Mutating an antibody Fv against a Streptomyces STAS domain-containing protein

The target was a STAS domain-containing protein from Streptomyces: MSLDWQYATHRDVVVVTLTGHLGGEALACFVGAIAWVQARSTGPVLLDVTGLISWSTEGEAAVLDAARLLGTQPLALCGISDLPTRAIAANGPNPLSIYPDLDTALDALIPQG

The starting Fv, with heavy (HC) and light (LC) chains each numbered sequentially: VH: QVQLQESGPGLVKPSETLSLTCTVSGFSVSGAQWHWVRQAPGKGLEWLGVITRSGKTLYNTPFTSRLTISVDTSKNQFSLKLSSVTAADTAVYYCARSRRSTFDHWGQGTLVTVSS VL: EIVLTQSPDFQSVTPKEKVTITCRASQSVYYDLHWYQQKPDQSPKLLIKFASTLESGIPSRFSGSGSGTDFTLTINSLEAEDAATYYCQQNIQMPFTFGQGTKLEIK

The two are predicted to dock like this:
């Protein structure tokens, strides 16, 4: 499998960490991971893609479509600086929130109390 | 400026382990994905494998049992070990960086000959 | 594994002429197809990424087109320094693969 994923929970935020390559046959694994998380959580989902070598054009599209698959759960993304972004809008709204790194994303998603 | 330089023995005996190091300058080895690609004399390019920023390795199918790619962050290097070599492993070996899905920097290559 | 087949394997070309090199994938790679140039005794150099986007610093006489399974690299007016071997490469999925190469020589 060219893609591995792990999850961890930080309060009500589920962090899904992706490593490897998101494309081709690995797309089904990614969709399965999103479905698995959706079935077992109600809070925000954060994709950490810092460990991806790359994603294909279809892989980037699948990440954007994951916001639809999660329904009412917010989707956030971090770690994309080394990935091509053809579908992610540079100046427009995206269906998910984008952060530079994991710490910044968690600070934004976990309320200070 | 980013520069990559392969180093290691140019001659390796059959059945032994081919070992190469790529020294990275002008960029942190922790900040990108690092690949090995080889080219047998008179032949095309063959992708061998990659190590990610997180340390995950992915290898081309024929090499999964023989190939190890590793990183030494203290020396800003990454390396290749290919075990049980034969004459078919004679090639120029290139290290390469990938950013945004393409190989944007390559070392100059080093010829490794597998011969008695 | 995705096989990339280039055509022609070899071409001898007069300077200033237009050169066309093709790459055919065994299954769709969408736009995840890249072109590299390798001059004699040198390492490969990225020319074109994602089928048609010219890499920074590459002369505008190079262009790429195509999507899916059929791709073309074009050199509009060949220069002597363009004598090299050209490779297409896909990264839509692992393992990453290269075409067999197209060698251009100057007449």
């Amino acid at each position: 499998m060219s893609l591995d994923w792990q999850y961890a929970t930080h309060r009500d935020v589920v962090v899904v960490t992706l490593t490897g390559h998101l494309g081709g046959e690995a797309l089904a694994c990614f969709v399965g991971a999103i479905a698995w998380v959706q079935a077992r959580s109600t809070g925000p989902v954060l994709l950490d893609v810092t460990g991806l070598i790359s994603w294909s054009t279809e892989g980037e599209a699948a990440v954007l479509d994951a916001a639809r698959l999660l329904g009412t759960q917010p989707l956030a993304l971090c770690g994309i600086s080394d990935l091509p972004t053809r579908a992610i809008a540079a100046n427009g709204p995206n269906p998910l929130s984008i952060y530079p790194d994991l710490d910044t994303a968690l600070d934004a998603l976990i309320p200070q109390g | 400026q980013v520069q990559l330089q392969e180093s290691g023995p140019g001659l390796v005996k059959p059945s032994e382990t081919l070992s190469l190091t790529c020294t990275v300058s002008g960029f942190s080895v922790s900040g990108a994905q690092w690949h090995w690609v080889r080219q047998a004399p008179g032949k095309g390019l063959e992708w061998l494998g990659v190590i990610t920023r997180s340390g995950k390795t992915l290898y081309n199918t024929p090499f999964t049992s023989r190939l190890t790619i590793s990183v030494d962050t203290s020396k800003n290097q990454f390396s290749l070990k290919l075990s049980s070599v034969t004459a078919a492993d004679t090639a120029v070996y290139y290290c390469a960086r990938s950013r945004r899905s393409t190989f944007d920097h390559w070392g100059q290559g080093t010829l490794v000959t597998v011969s008695s | 594994e995705i096989v990339l087949t280039q055509s022609p394997d070899f071409q001898s070309v007069t300077p200033k002429e237009k050169v066309t090199i093709t790459c055919r994938a065994s299954q769709s790679v969408y736009y995840d197809l890249h072109w590299y140039q390798q001059k004699p005794d040198q390492s490969p150099k990225l020319l074109i990424k994602f089928a048609s986007t010219l890499e920074s610093g590459i002369p505008s006489r190079f262009s790429g087109s195509g999507s899916g399974t059929d791709f073309t690299l074009t050199i509009n007016s060949l220069e002597a320094e363009d004598a090299a071997t050209y490779y297409c490469q896909q990264n839509i999925q692992m393992p990453f693969t290269f075409g067999q190469g197209t060698k251009l020589e100057i007449k």

Every structure and outcome here was predicted by computer, and none was measured in a lab.

Design 1. HC R99I + LC Y30T replaced an arginine salt-bridged to target D82 and a tyrosine resting against target E58. Carrying both, the binder was predicted to be far weaker than the starting design, which remained the template. No reliable pose emerged. Losing either the charge pair or the ring could have been responsible.

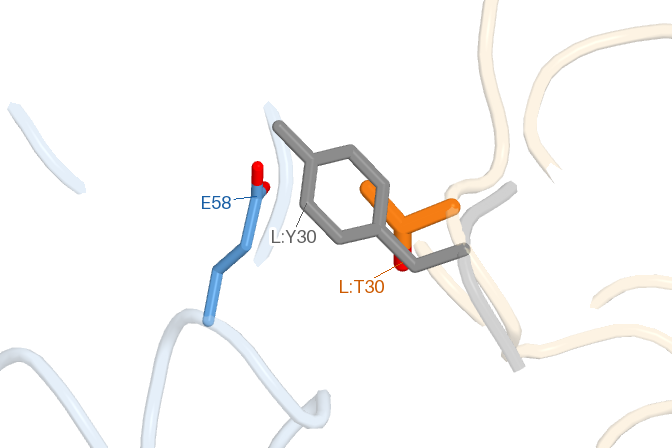
LC Y30T near target E58, with the old side chain gray, the new one orange and the target blue. These views use one predicted model apiece and draw its polar contacts as dashes; the description keeps to bonds found in a majority of the models.

Design 2. HC S101D + LC D32Q changed a serine touching target P84 and an aspartate that lay against target S56 and T57, hydrogen bonding to T57's backbone and side chain. Predicted binding after these mutations was far weaker. The Fv could not be placed with confidence, and the comparison did not separate the two changes.

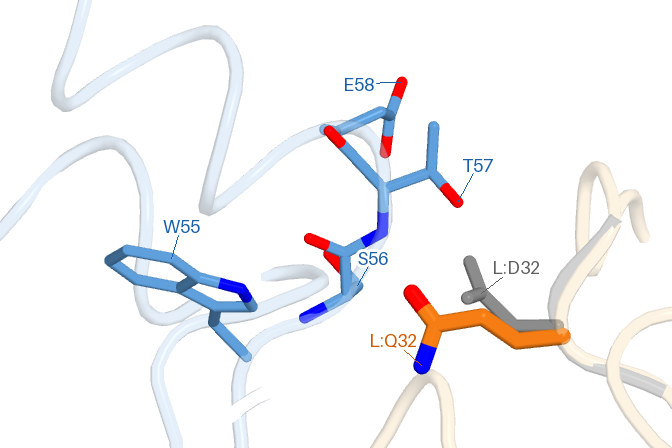
LC D32Q, overlaid on the template's pose, beside target W55, S56, T57 and E58.

Design 3. LC D32R alone swapped that same partner of target T57 for arginine. When it was modeled, the complex was greatly destabilized. The pose was uncertain, but a long, positive side chain probably could not replace a short hydrogen bond acceptor.

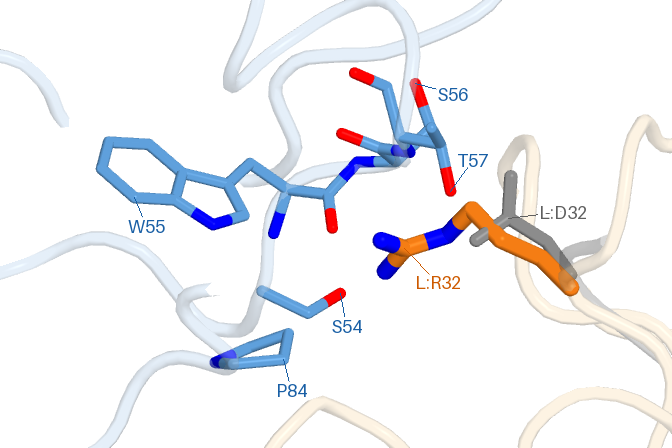
LC D32R, overlaid on the template's pose, near target S56, T57 and P84.

Design 4. LC Q93T altered a glutamine that only grazed target H21, G23, G24 and E25. Relative to the template, it seemed to disfavor complex formation in the model. There was no dependable pose, and the glutamine's faint contacts did not explain the loss.

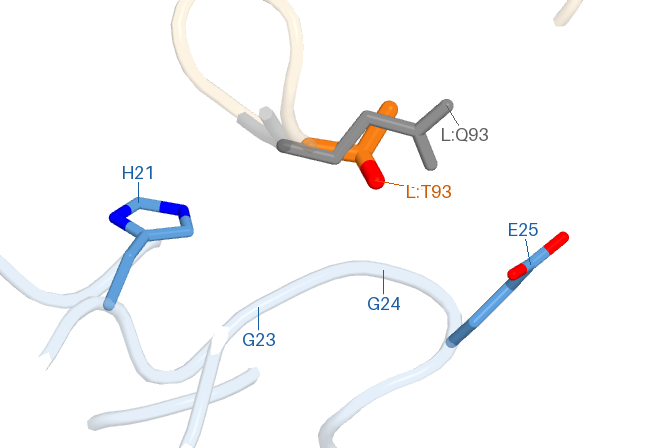
LC Q93T beside target H21, G23, G24 and E25.

Design 5. LC D32W put tryptophan in place of the aspartate bonded to target T57. Carrying it, the binder was expected to be much weaker than the template. Its placement was unresolved, though the bulky ring likely suited this polar spot poorly and could not reproduce the carboxylate's hydrogen bonds.

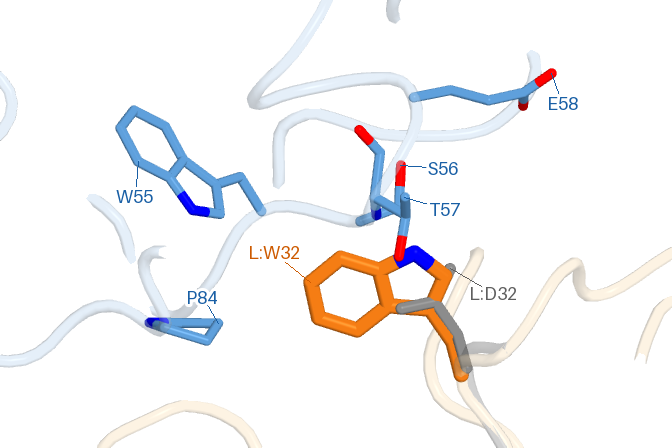
LC D32W, overlaid on the template's pose, near target W55, S56 and T57.

Design 6. HC L58I + HC S101Y changed a leucine lying against target G20 and I53, and the serine next to target P84. Computed binding after the pair was far weaker, with no trustworthy pose. Crowding by tyrosine was one plausible cause, and isoleucine's different branching was another.

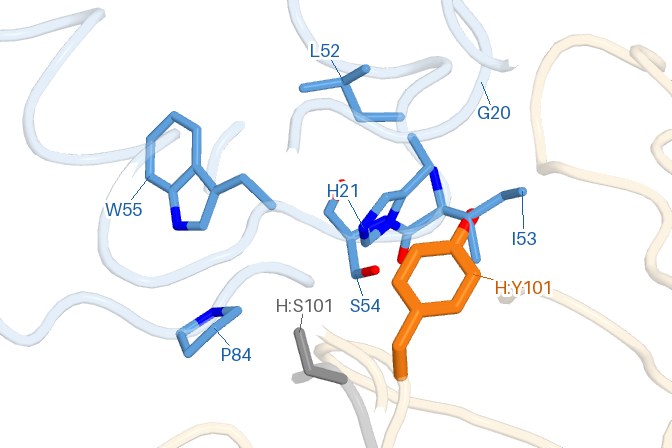
HC S101Y, overlaid on the template's pose, near target I53, S54, W55 and P84.

Design 7. HC R53L + LC F96H replaced an arginine that bonded to the backbone of target T50 and paired with target D82, along with a phenylalanine touching target H21. When they were modeled, the complex was severely destabilized. No clear pose was available, so the lost arginine bonds and the more polar ring both remained suspects.

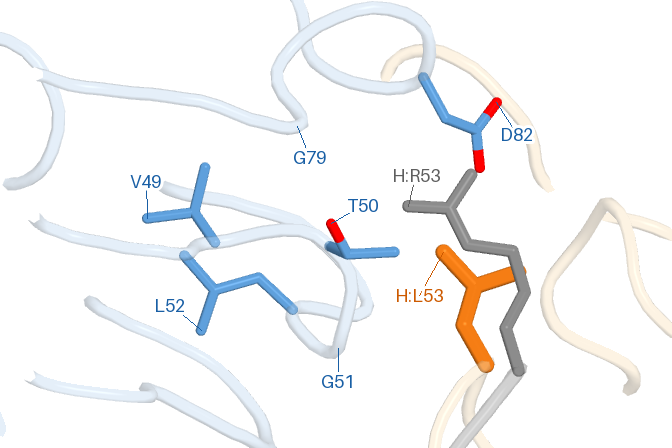
HC R53L, overlaid on the template's pose, near target T50, G51 and D82.

Design 8. HC R99D reversed the charge of the other arginine paired with target D82. Relative to the template, it was predicted to strongly disfavor complex formation. The new contacts could not be established, but turning a salt bridge into two neighboring negative charges was the likely cause.

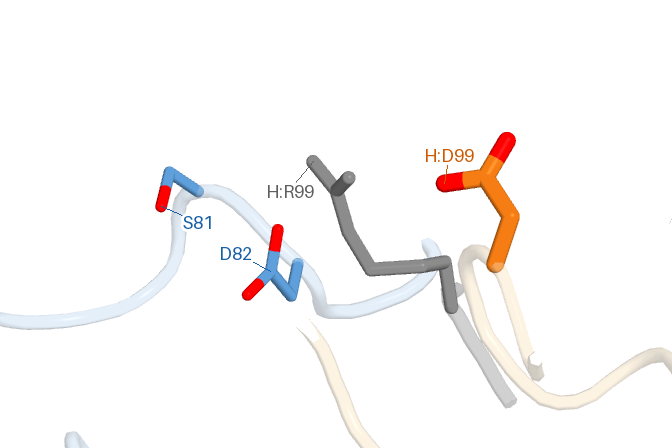
HC R99D beside target S81 and D82.

Design 9. HC Q33F + LC N91S changed a glutamine that bonded to the backbone of target L52 and touched I53, and an asparagine whose backbone bonded to target H21. Carrying both, the binder was predicted to be stronger, and it became the template. HC F33 gave up the hydrogen bond but spread across target G51, L52 and I53, while LC S91 kept the backbone bond. Elsewhere, HC S101 gained a bond to target S54, LC M94 reached target I53, and some HC packing fell away. Broader nonpolar coverage may have helped, though neither mutation could be credited alone.

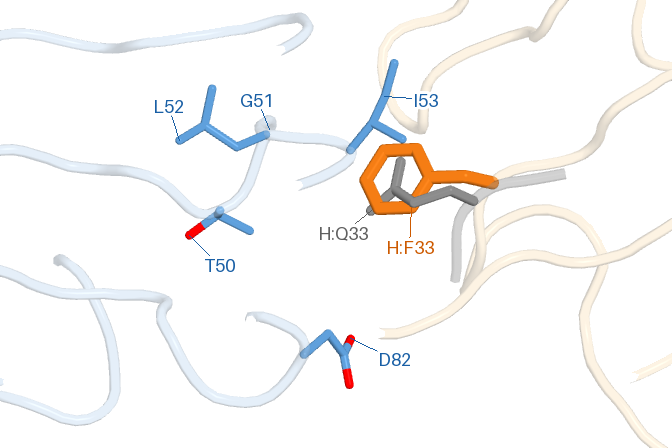
HC Q33F near target G51, L52 and I53.

Design 10. HC F33L exchanged the ring covering target G51, L52 and I53 for leucine. Modeled binding after this mutation was weaker. Leucine held on to target I53 only, suggesting that the position needed the ring's breadth as well as its hydrophobicity.

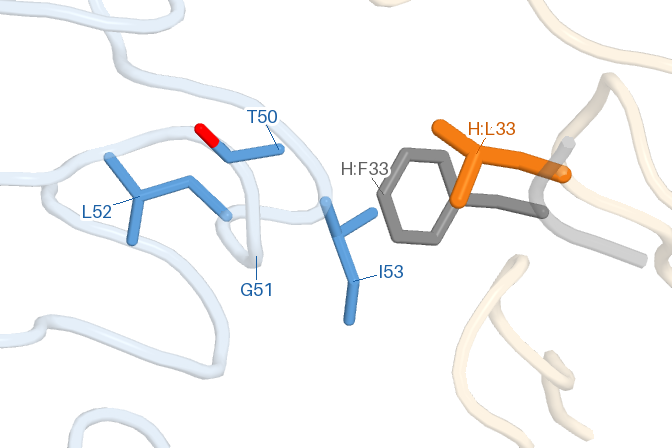
HC F33L beside target T50, G51, L52 and I53.

Design 11. LC I92S shrank an isoleucine that pressed against target S56 and shared a backbone hydrogen bond with target G24. Relative to the template, it was predicted to strongly favor complex formation, and it was carried forward. The serine only brushed the target, while HC K56 gained packing against target D4, and HC L58 against target S2 and G20. The local contacts did not explain the gain; perhaps removing bulk let the Fv settle better.

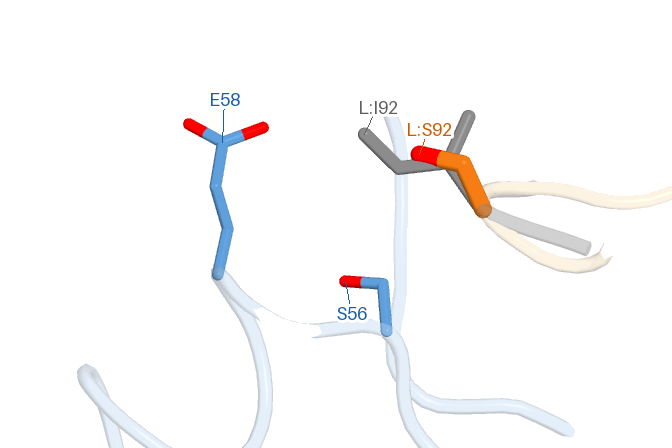
LC I92S near target S56 and E58.

Design 12. HC S98F enlarged a serine that scarcely reached target I53. When it was modeled, the complex was stabilized, making this the new template. The phenylalanine lay against target I53 and S54. It probably filled spare room there, outweighing contacts lost with target S2, T19 and G20.

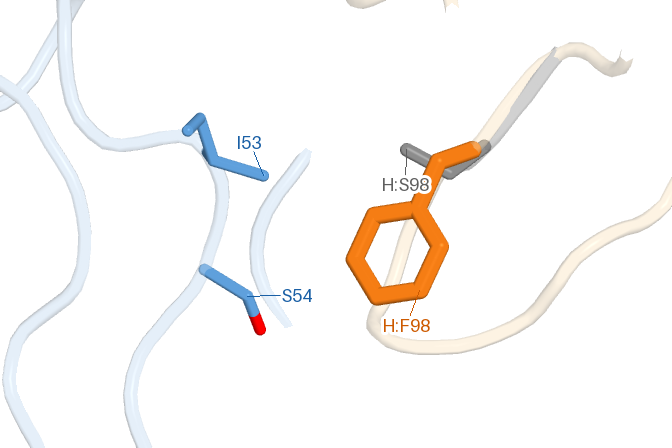
HC S98F beside target I53 and S54.

Design 13. LC Y30H replaced a tyrosine that by now touched target T57 and E58 and hydrogen bonded to the latter. Carrying it, the binder was predicted to be about as strong as the template, which was retained. Histidine made the same contacts, so either polar ring apparently served.

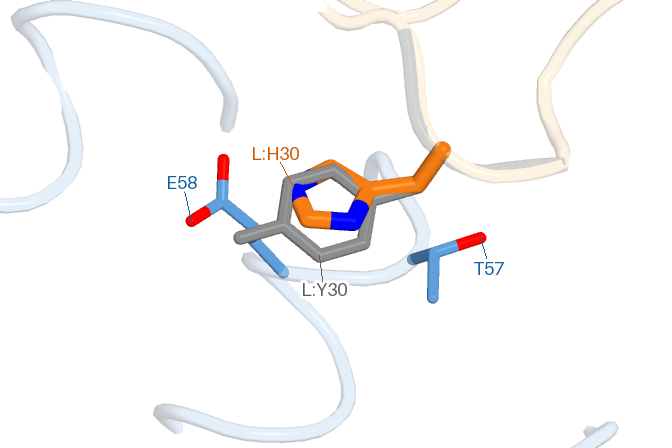
LC Y30H beside target T57 and E58.

Design 14. HC F33E + HC R99K changed the ring over target G51, L52 and I53 and an arginine that both leaned on and paired with target D82. Predicted binding after these mutations was weaker. Glutamate touched only target I53, and lysine kept the salt bridge without the packing. The reduced coverage echoed HC F33L, although the lysine may also have contributed.

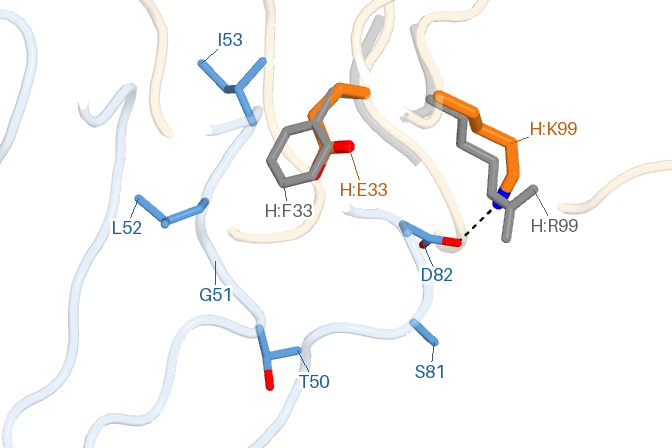
HC F33E + HC R99K near target G51, L52, I53 and D82.

Design 15. LC F96Y added a hydroxyl to the ring resting on target H21. When it was modeled, the complex was essentially unaffected, and the template kept phenylalanine. Tyrosine preserved the packing and added a hydrogen bond to target H21, which may only have repaid the cost of taking the hydroxyl out of water.

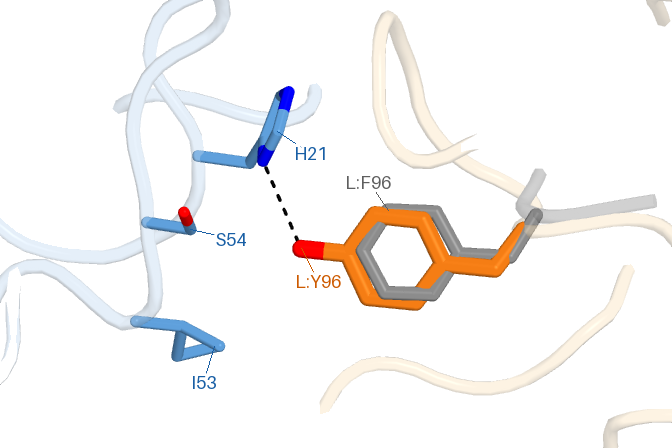
LC F96Y near target H21, I53 and S54.

Design 16. LC D32Q, this time alone, replaced the aspartate bonded to both backbone and side chain of target T57. Relative to the template, it seemed to sharply disfavor complex formation in the model. Glutamine bonded to the backbones of target W55 and T57 but lost the packing and side-chain bond with T57. Packing against target D82, L83 and R86 also dropped away elsewhere. Aspartate's short reach, its charge or both probably mattered.

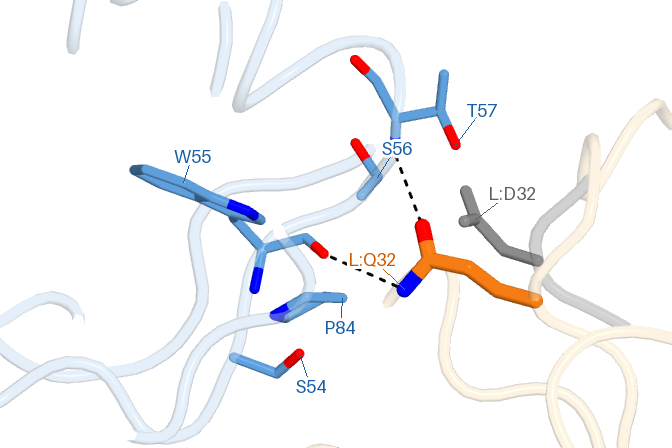
LC D32Q near target W55, S56 and T57.

Design 17. LC F96R substituted arginine for the ring against target H21. Carrying it, the binder was expected to be far weaker than the template. Arginine hydrogen bonded to target H21 and S54 but lost the ring's packing, while HC S101 lost its bond to target S54 and HC K56 its salt bridge to target D4. The new polar bonds apparently could not make up the difference.

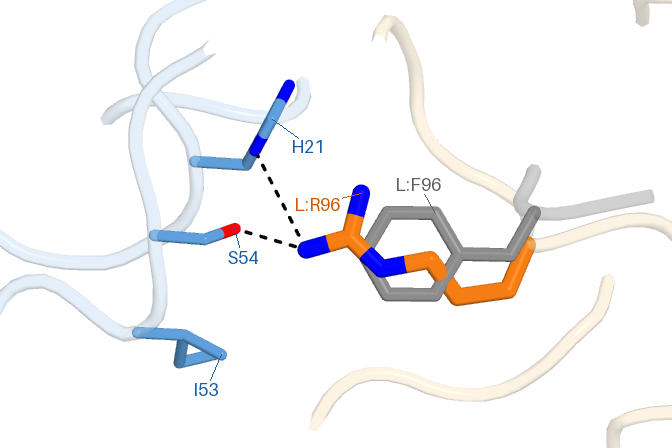
LC F96R near target H21, I53 and S54.

The best overall was design 12, carrying HC Q33F + HC S98F + LC N91S + LC I92S and predicted to bind far better than the start: VH: QVQLQESGPGLVKPSETLSLTCTVSGFSVSGAFWHWVRQAPGKGLEWLGVITRSGKTLYNTPFTSRLTISVDTSKNQFSLKLSSVTAADTAVYYCARFRRSTFDHWGQGTLVTVSS VL: EIVLTQSPDFQSVTPKEKVTITCRASQSVYYDLHWYQQKPDQSPKLLIKFASTLESGIPSRFSGSGSGTDFTLTINSLEAEDAATYYCQQSSQMPFTFGQGTKLEIK

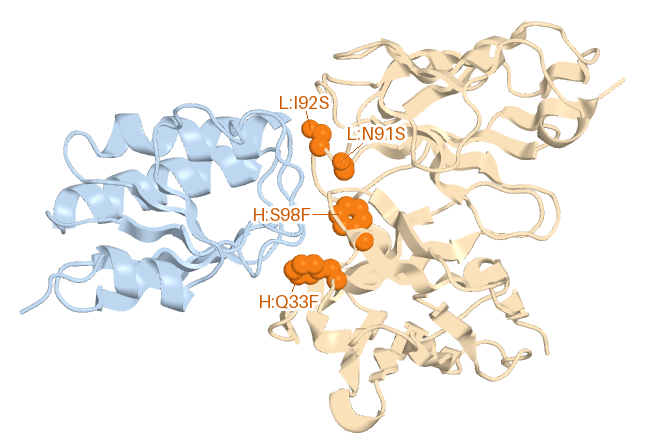
The final complex, with the target pale blue, the binder pale orange and side chains that differ from the start as orange spheres.

Against this target, the predictions favored aromatic coverage of the target loop from G51 to S54, supplied by phenylalanines at HC 33 and HC 98, with HC V50, HC T52 and LC M94 also surrounding target I53. They favored positive charge facing target D82, where the best design kept arginines at HC 53 and HC 99, though only the latter was mutated alone. Target T57 was best met by aspartate at LC 32, and target H21 by phenylalanine or tyrosine at LC 96. LC 30 accepted tyrosine or histidine, and LC 92 did much better with a small serine than with isoleucine.

The predictions argued against glutamine, arginine or tryptophan at LC 32, aspartate at HC 99, arginine at LC 96, threonine at LC 93 and giving up the ring at HC 33. An added hydrogen bond was no guarantee of improvement, so the safer choice was to preserve the aromatic packing and the polar pairings with target T57 and D82.